Designing a minibinder against a GxxExxY protein

A leucine near the start of the target chain sits among aromatic and aliphatic side chains of the starting binder. The target is a GxxExxY protein from Hyphomicrobiales, and the design is a helical minibinder of 67 residues. All structures and binding effects here are computed rather than measured, so they may be mistaken.

Target sequence: MTLRLLHLRGLIETARLDLSTEKATQADIEALFTARLQPGSIIREARLSAADIPDFLVGDVVVEVKIGGSAAEILRQLDRYAQHDRVGSLLLVTNVPMRLPQAIRGKPAAVARLGVSWI

Starting binder: QGYNADEMTPAQRLAFYQALARFFDELERTGRLAEIEREEDFDEIMEADFEDFLRRNPEAARRIRRR

Predicted structure:
């Protein structure tokens, strides 16, 4: 697992995010990344292809937000993203109680858990 | 590789995330992150730089290692 992936996971897991809707969570994460990262490193709704548009691409890290949903469908979506050469690693941000393999198509993958408050 | 936040106590994990945040802020502020990202051994360089960061900031290192 890379230090960049752990850094992004840490930013999310230590933030207080609006979890009322997926859209609200995404907006709070965008504000968080904008406040903490270089502005040019963040791409919102990054078009990897016509069909593959992750919520964020931060450098080469895909960040995908899921509020609810099935673990199998989520994993299939991350697998599609992992096929792209632009993607070096994957961060799933979710409230779904699921695990990821340590790598997807040889690319490091991690989960940032929502709904775990700090402090 | 060498850091497993899932095996840390909550206090150690928070200290680790705080140290990472400071480290990446420094890399971005100094332009070092862009230099490292050009290298094939990017992850190894970044890990070495983080270890150097912890040596320069022993209080942060102690909080990560303390139970």

That leucine is target L3, and the binder's first and third helices both lean on it. Each candidate below carries mutations in the binder and is compared with the baseline, the best design so far.

The first candidate combines E28N and F50V. Binder E28 rests against target Q38 and hydrogen-bonds to its backbone, while binder F50 touches target L3. The prediction is that this is probably a worse binder. N28 still hydrogen-bonds to Q38 and V50 still meets L3, but binder L20 loses L3, and binder F24 and E37 lose target R4. The pair may shift how the helices sit.

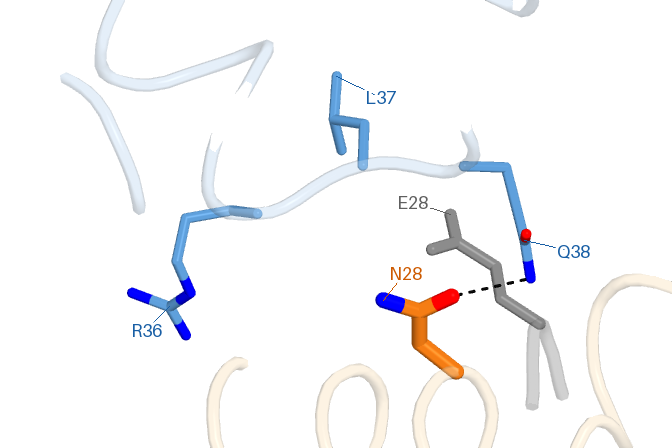
E28N beside target R36, L37 and Q38, with the old side chain gray, the new one orange and target residues blue. Each close-up shows one of several predicted models, with close polar atoms joined by dashes; the discussion ignores those that don't recur across predictions.

Next come Y17I and E37N. Binder Y17 lies over target G10 and hydrogen-bonds to target R9 and E13, and binder E37 forms a salt bridge with target R4. The computed outcome is a greatly destabilized complex. No reliable binding arrangement emerges. Losing the tyrosine or the negative charge could each matter, and their effects cannot be separated.

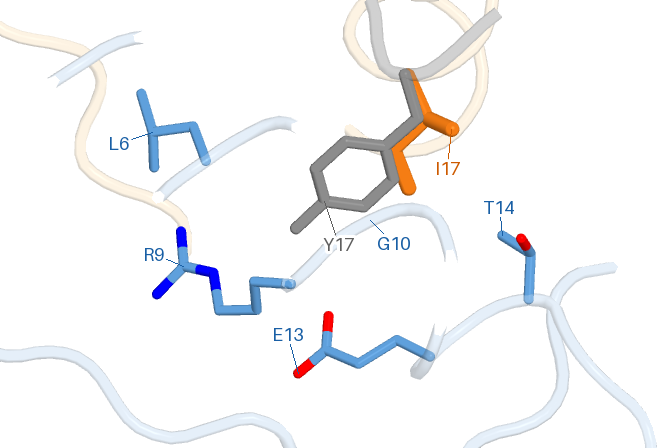
Y17I with target L6, R9, G10, E13 and T14.

Q1S and E37D alter the binder's first residue, which has no lasting target contact, and the same partner of target R4. When they are introduced, the modelled complex is tighter. S1 hydrogen-bonds to the backbone of target M1 through both its own backbone and its side chain, while the shorter D37 keeps the salt bridge. The new bonds plausibly help, though neither mutation is tested alone. Both enter the baseline.

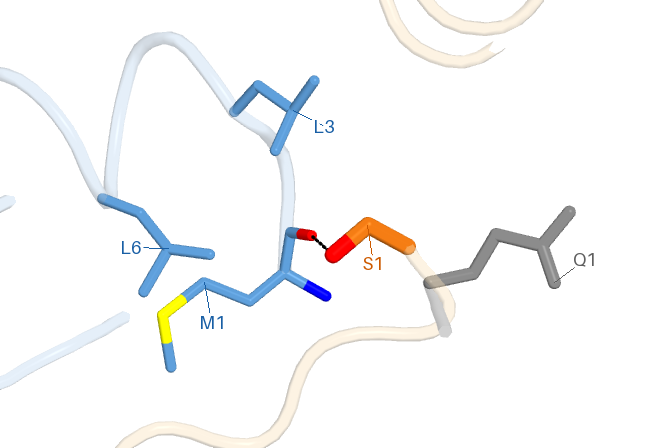
Q1S with target M1, L3 and L6.

In the candidate with R13K and F23M, the old arginine rests on target W118 and the old phenylalanine grazes target L3. Introduced into the baseline, the pair produces no net change in predicted binding. K13 keeps W118, now joined by binder L14, and pairs with target E13, while M23 makes no lasting contact. K13 also approaches the positive target R9, so repulsion may offset attraction. The baseline stays.

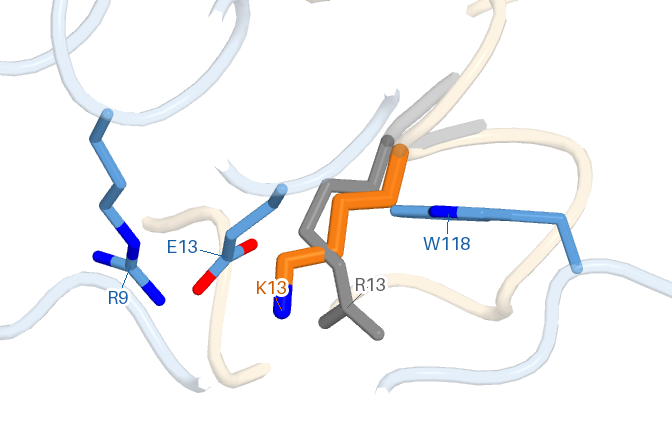
R13K with target R9, E13 and W118.

F42P replaces a phenylalanine early in the binder's third helix that only brushes target D60. By prediction, this is probably a better binder. P42 itself hardly reaches target R4, but neighboring binder D43 gains a salt bridge to R4 as binder F24 loses touch with it. Proline restricts the backbone and may position D43 favorably. F42P is carried forward.

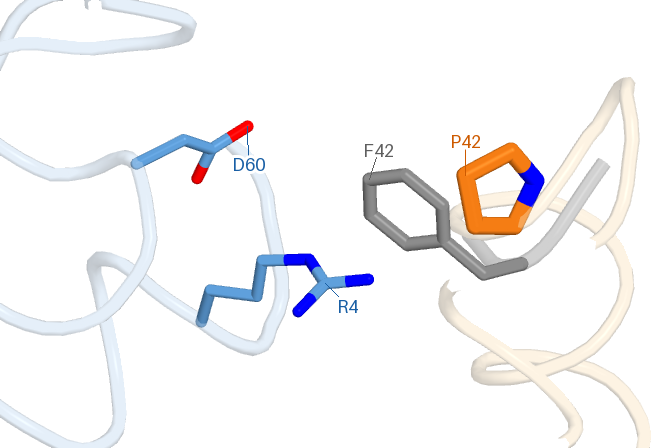
F42P with target R4 and D60.

Y17K comes with D25A. Binder Y17 now contacts target T14 and W118 as well as R9, G10 and E13, while binder D25 skims target R36. In the model, the pair strongly destabilizes the complex. K17 keeps G10 and forms a salt bridge with E13, but drops the tyrosine's other partners, and A25 has no regular contact. Binder D6 and D43 lose their salt bridges to target R9 and R4, respectively. A new charge pair seems a poor trade for all this.

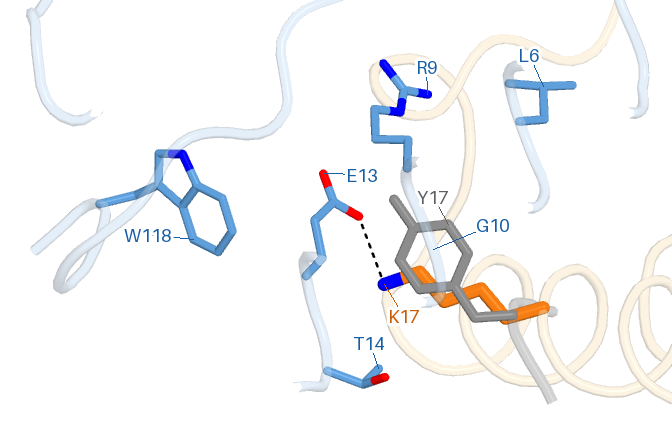
Y17K with target L6, R9, G10, E13, T14 and W118.

M46W changes a third-helix methionine lying against target L3 and R4. When it is introduced, the predicted complex is far weaker. W46 keeps R4 but loses L3, and the bridge from binder D43 to R4 disappears. A rigid, bulky indole probably cannot follow the contour that flexible methionine fits.

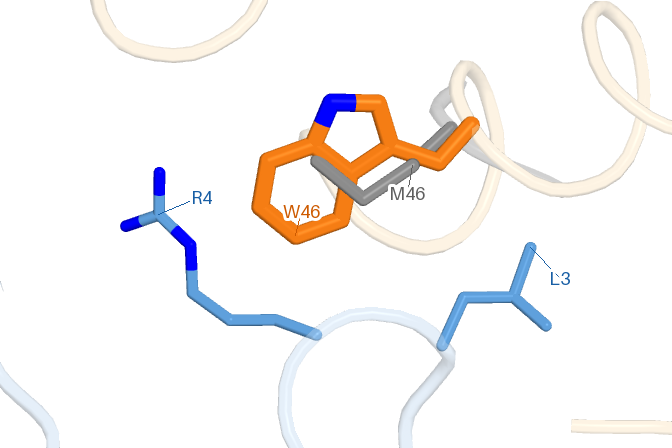
M46W with target L3 and R4.

Y17W and F24Y exchange aromatic residues on the binder's first helix: the tyrosine over target G10 and a phenylalanine against target L3 and H7. Introduced into the baseline, they produce a large loss in computed binding. The binder cannot be placed with confidence. Extra bulk at position 17 or a hydroxyl in the nonpolar contact at position 24 might be responsible.

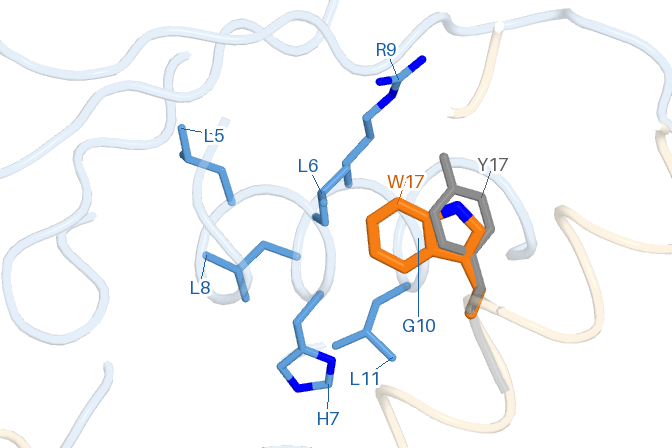
Y17W, with the variant laid onto the earlier design's pose, beside target residues L5 through L11.

L20Y and F50I change binder residues that touch target L6 and L3, respectively. The expectation is that this is probably a much worse binder. Its position on the target is too uncertain for contacts to be read. Tyrosine may crowd the space that leucine fills, and the branched isoleucine may also disturb the packing.

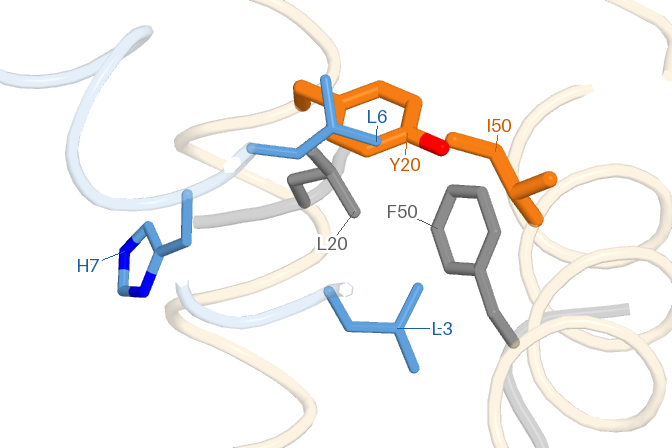
L20Y and F50I with target L3, L6 and H7.

Y17F and L20F remove the hydroxyl from the tyrosine bonded to target R9 and E13 and enlarge the leucine against target L6. The predicted outcome is a severely destabilized complex, with no dependable binding geometry. It is tempting to blame the missing hydroxyl, but a ring at binder position 20 could also explain the loss.

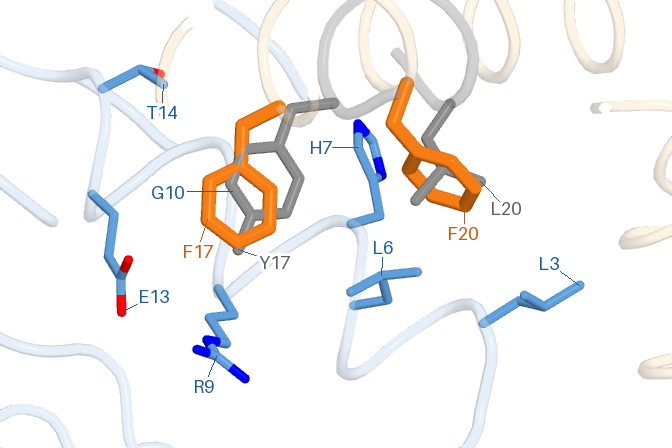
Y17F and L20F with target L3, L6, H7, R9, G10, E13 and T14.

E28Y and F50L return to the binder's glutamate at target Q38 and phenylalanine at target L3. When they are introduced, the modelled complex is about as tight as before. Y28 spreads across target H7, L37 and Q38, and L50 keeps L3. The lost hydrogen bond to Q38, or binder R13 drawing near the like-charged target R9, may cancel the added packing. Neither mutation is kept.

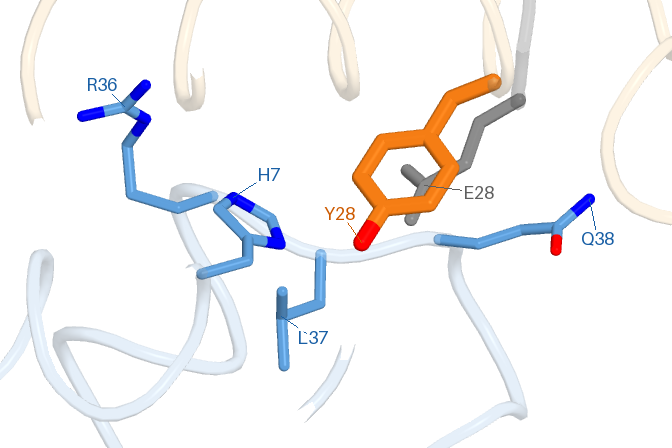
E28Y with target H7, R36, L37 and Q38.

E28D shortens that same glutamate, which touches and hydrogen-bonds to target Q38. Introduced into the baseline, it produces essentially no change in predicted binding. D28 still rests against Q38 without the hydrogen bond, suggesting that this bond contributes little. The baseline is unchanged.

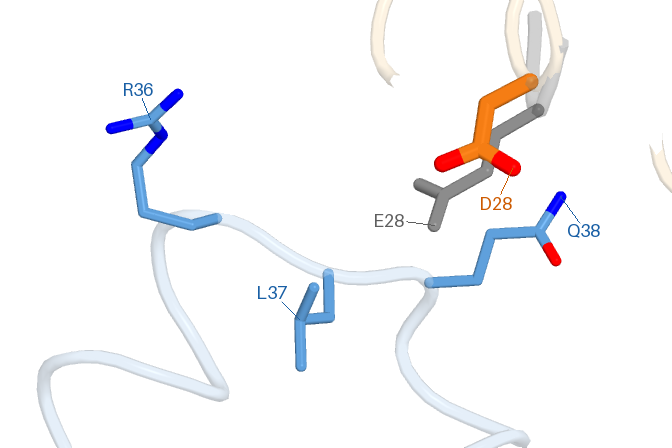
E28D with target R36, L37 and Q38.

D6A and L33A trim a binder loop aspartate paired with target R9 and a second-helix leucine just within reach of target R4. By the calculation, this is probably a worse binder. A6 loses the salt bridge, while A33 remains marginal. Binder S1 also releases target M1, and binder D43 loses its bridge to R4. D6 may help hold the binder's opening loop in place, although L33A could share responsibility.

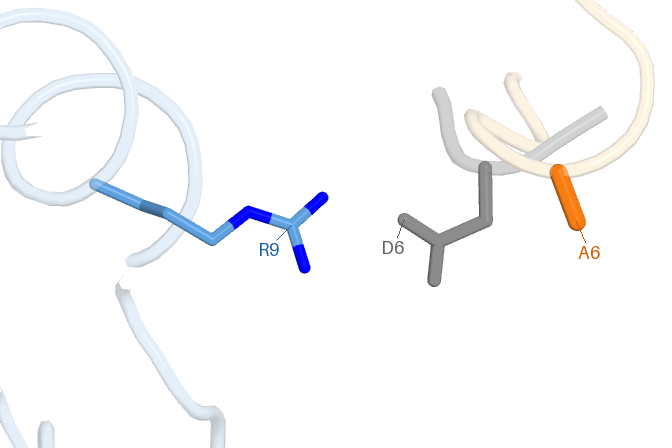
D6A with target R9.

P42Y replaces the binder proline that lightly contacts target R4. The computed outcome is a less stable complex. Y42 gains a hydrogen bond to target D60, but binder D43 loses its bridge to R4. Both aromatic residues seen at position 42 lack that bridge, supporting the idea that proline acts through its neighbor.

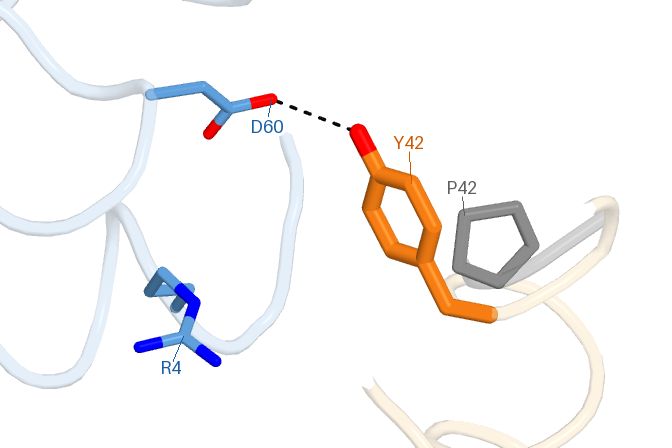
P42Y with target R4 and D60.

E7A and E28M replace a binder loop glutamate with no lasting target contact and the glutamate against target Q38. When they are introduced, the predicted complex is tighter. A7 still has no partner, while M28 lies against target L37 and Q38. Nonpolar packing may help, but Y28 also reaches L37 in a candidate with no gain, so contacts alone do not settle the cause. Both mutations join the baseline.

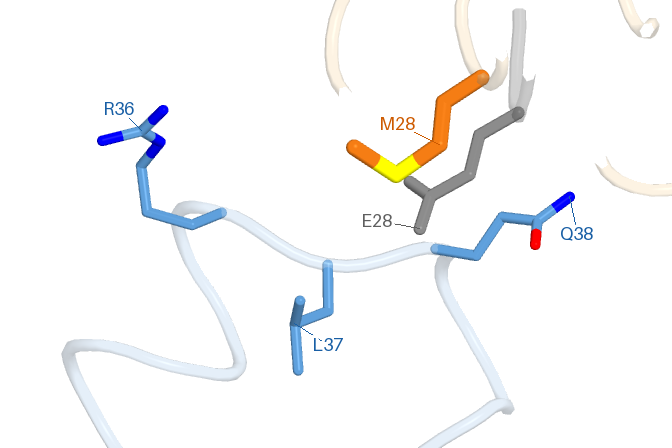
E28M with target R36, L37 and Q38.

A34E lengthens a second-helix alanine that grazes target Q38. Introduced into the baseline, it produces no net change in expected binding. E34 hydrogen-bonds to Q38, perhaps gaining little over the bonds both could make with water. It is not kept.

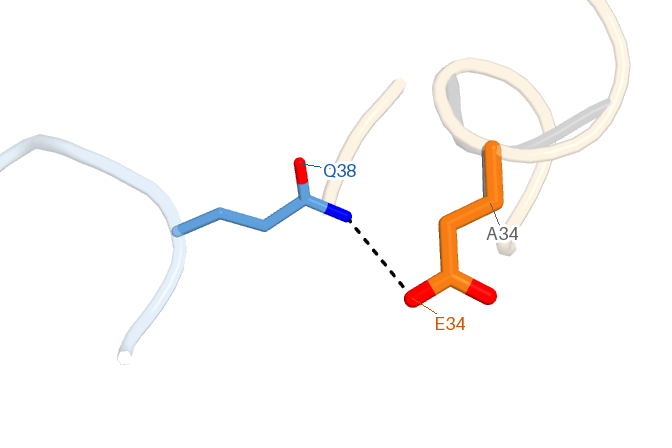
A34E with target Q38.

The best design carries Q1S, E7A, E28M, E37D and F42P, and is predicted to bind far better than the starting one.

Final binder: SGYNADAMTPAQRLAFYQALARFFDELMRTGRLAEIDREEDPDEIMEADFEDFLRRNPEAARRIRRR

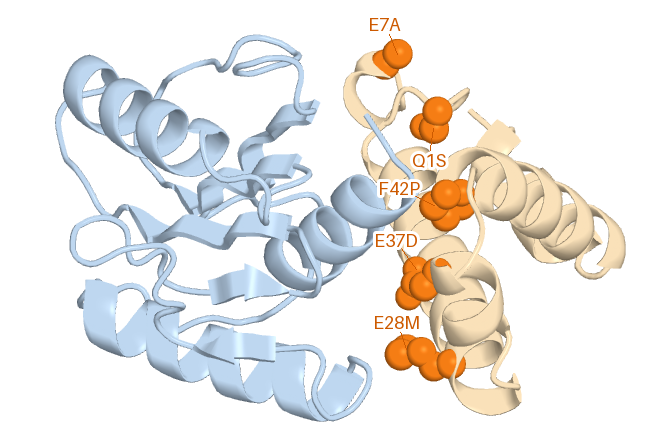
The whole final complex, with the target pale blue, the binder pale orange and side chains that differ from the start as orange spheres.

The predictions favor a fitted nonpolar surface around target L3, L6 and H7, supplied by binder F16, L20, F24, M46 and F50. Larger rings at binder positions 20, 24 and 46 are best avoided, though only M46W is tested alone. Tyrosine is favored at binder position 17, where its ring covers target G10, which has no side chain, and it hydrogen-bonds to target R9 and E13. Every candidate replacing it fares far worse, always alongside another mutation.

Around this center, the predictions favor acidic binder residues facing target arginines: D6 at R9, D37 and D43 at R4, and, in the final model, D25 at R36. They prefer proline to an aromatic residue at binder position 42. Serine at binder position 1 and methionine at 28 belong to favorable pairs, while an added polar contact at binder position 13, 34 or 42 is not enough to improve predicted binding.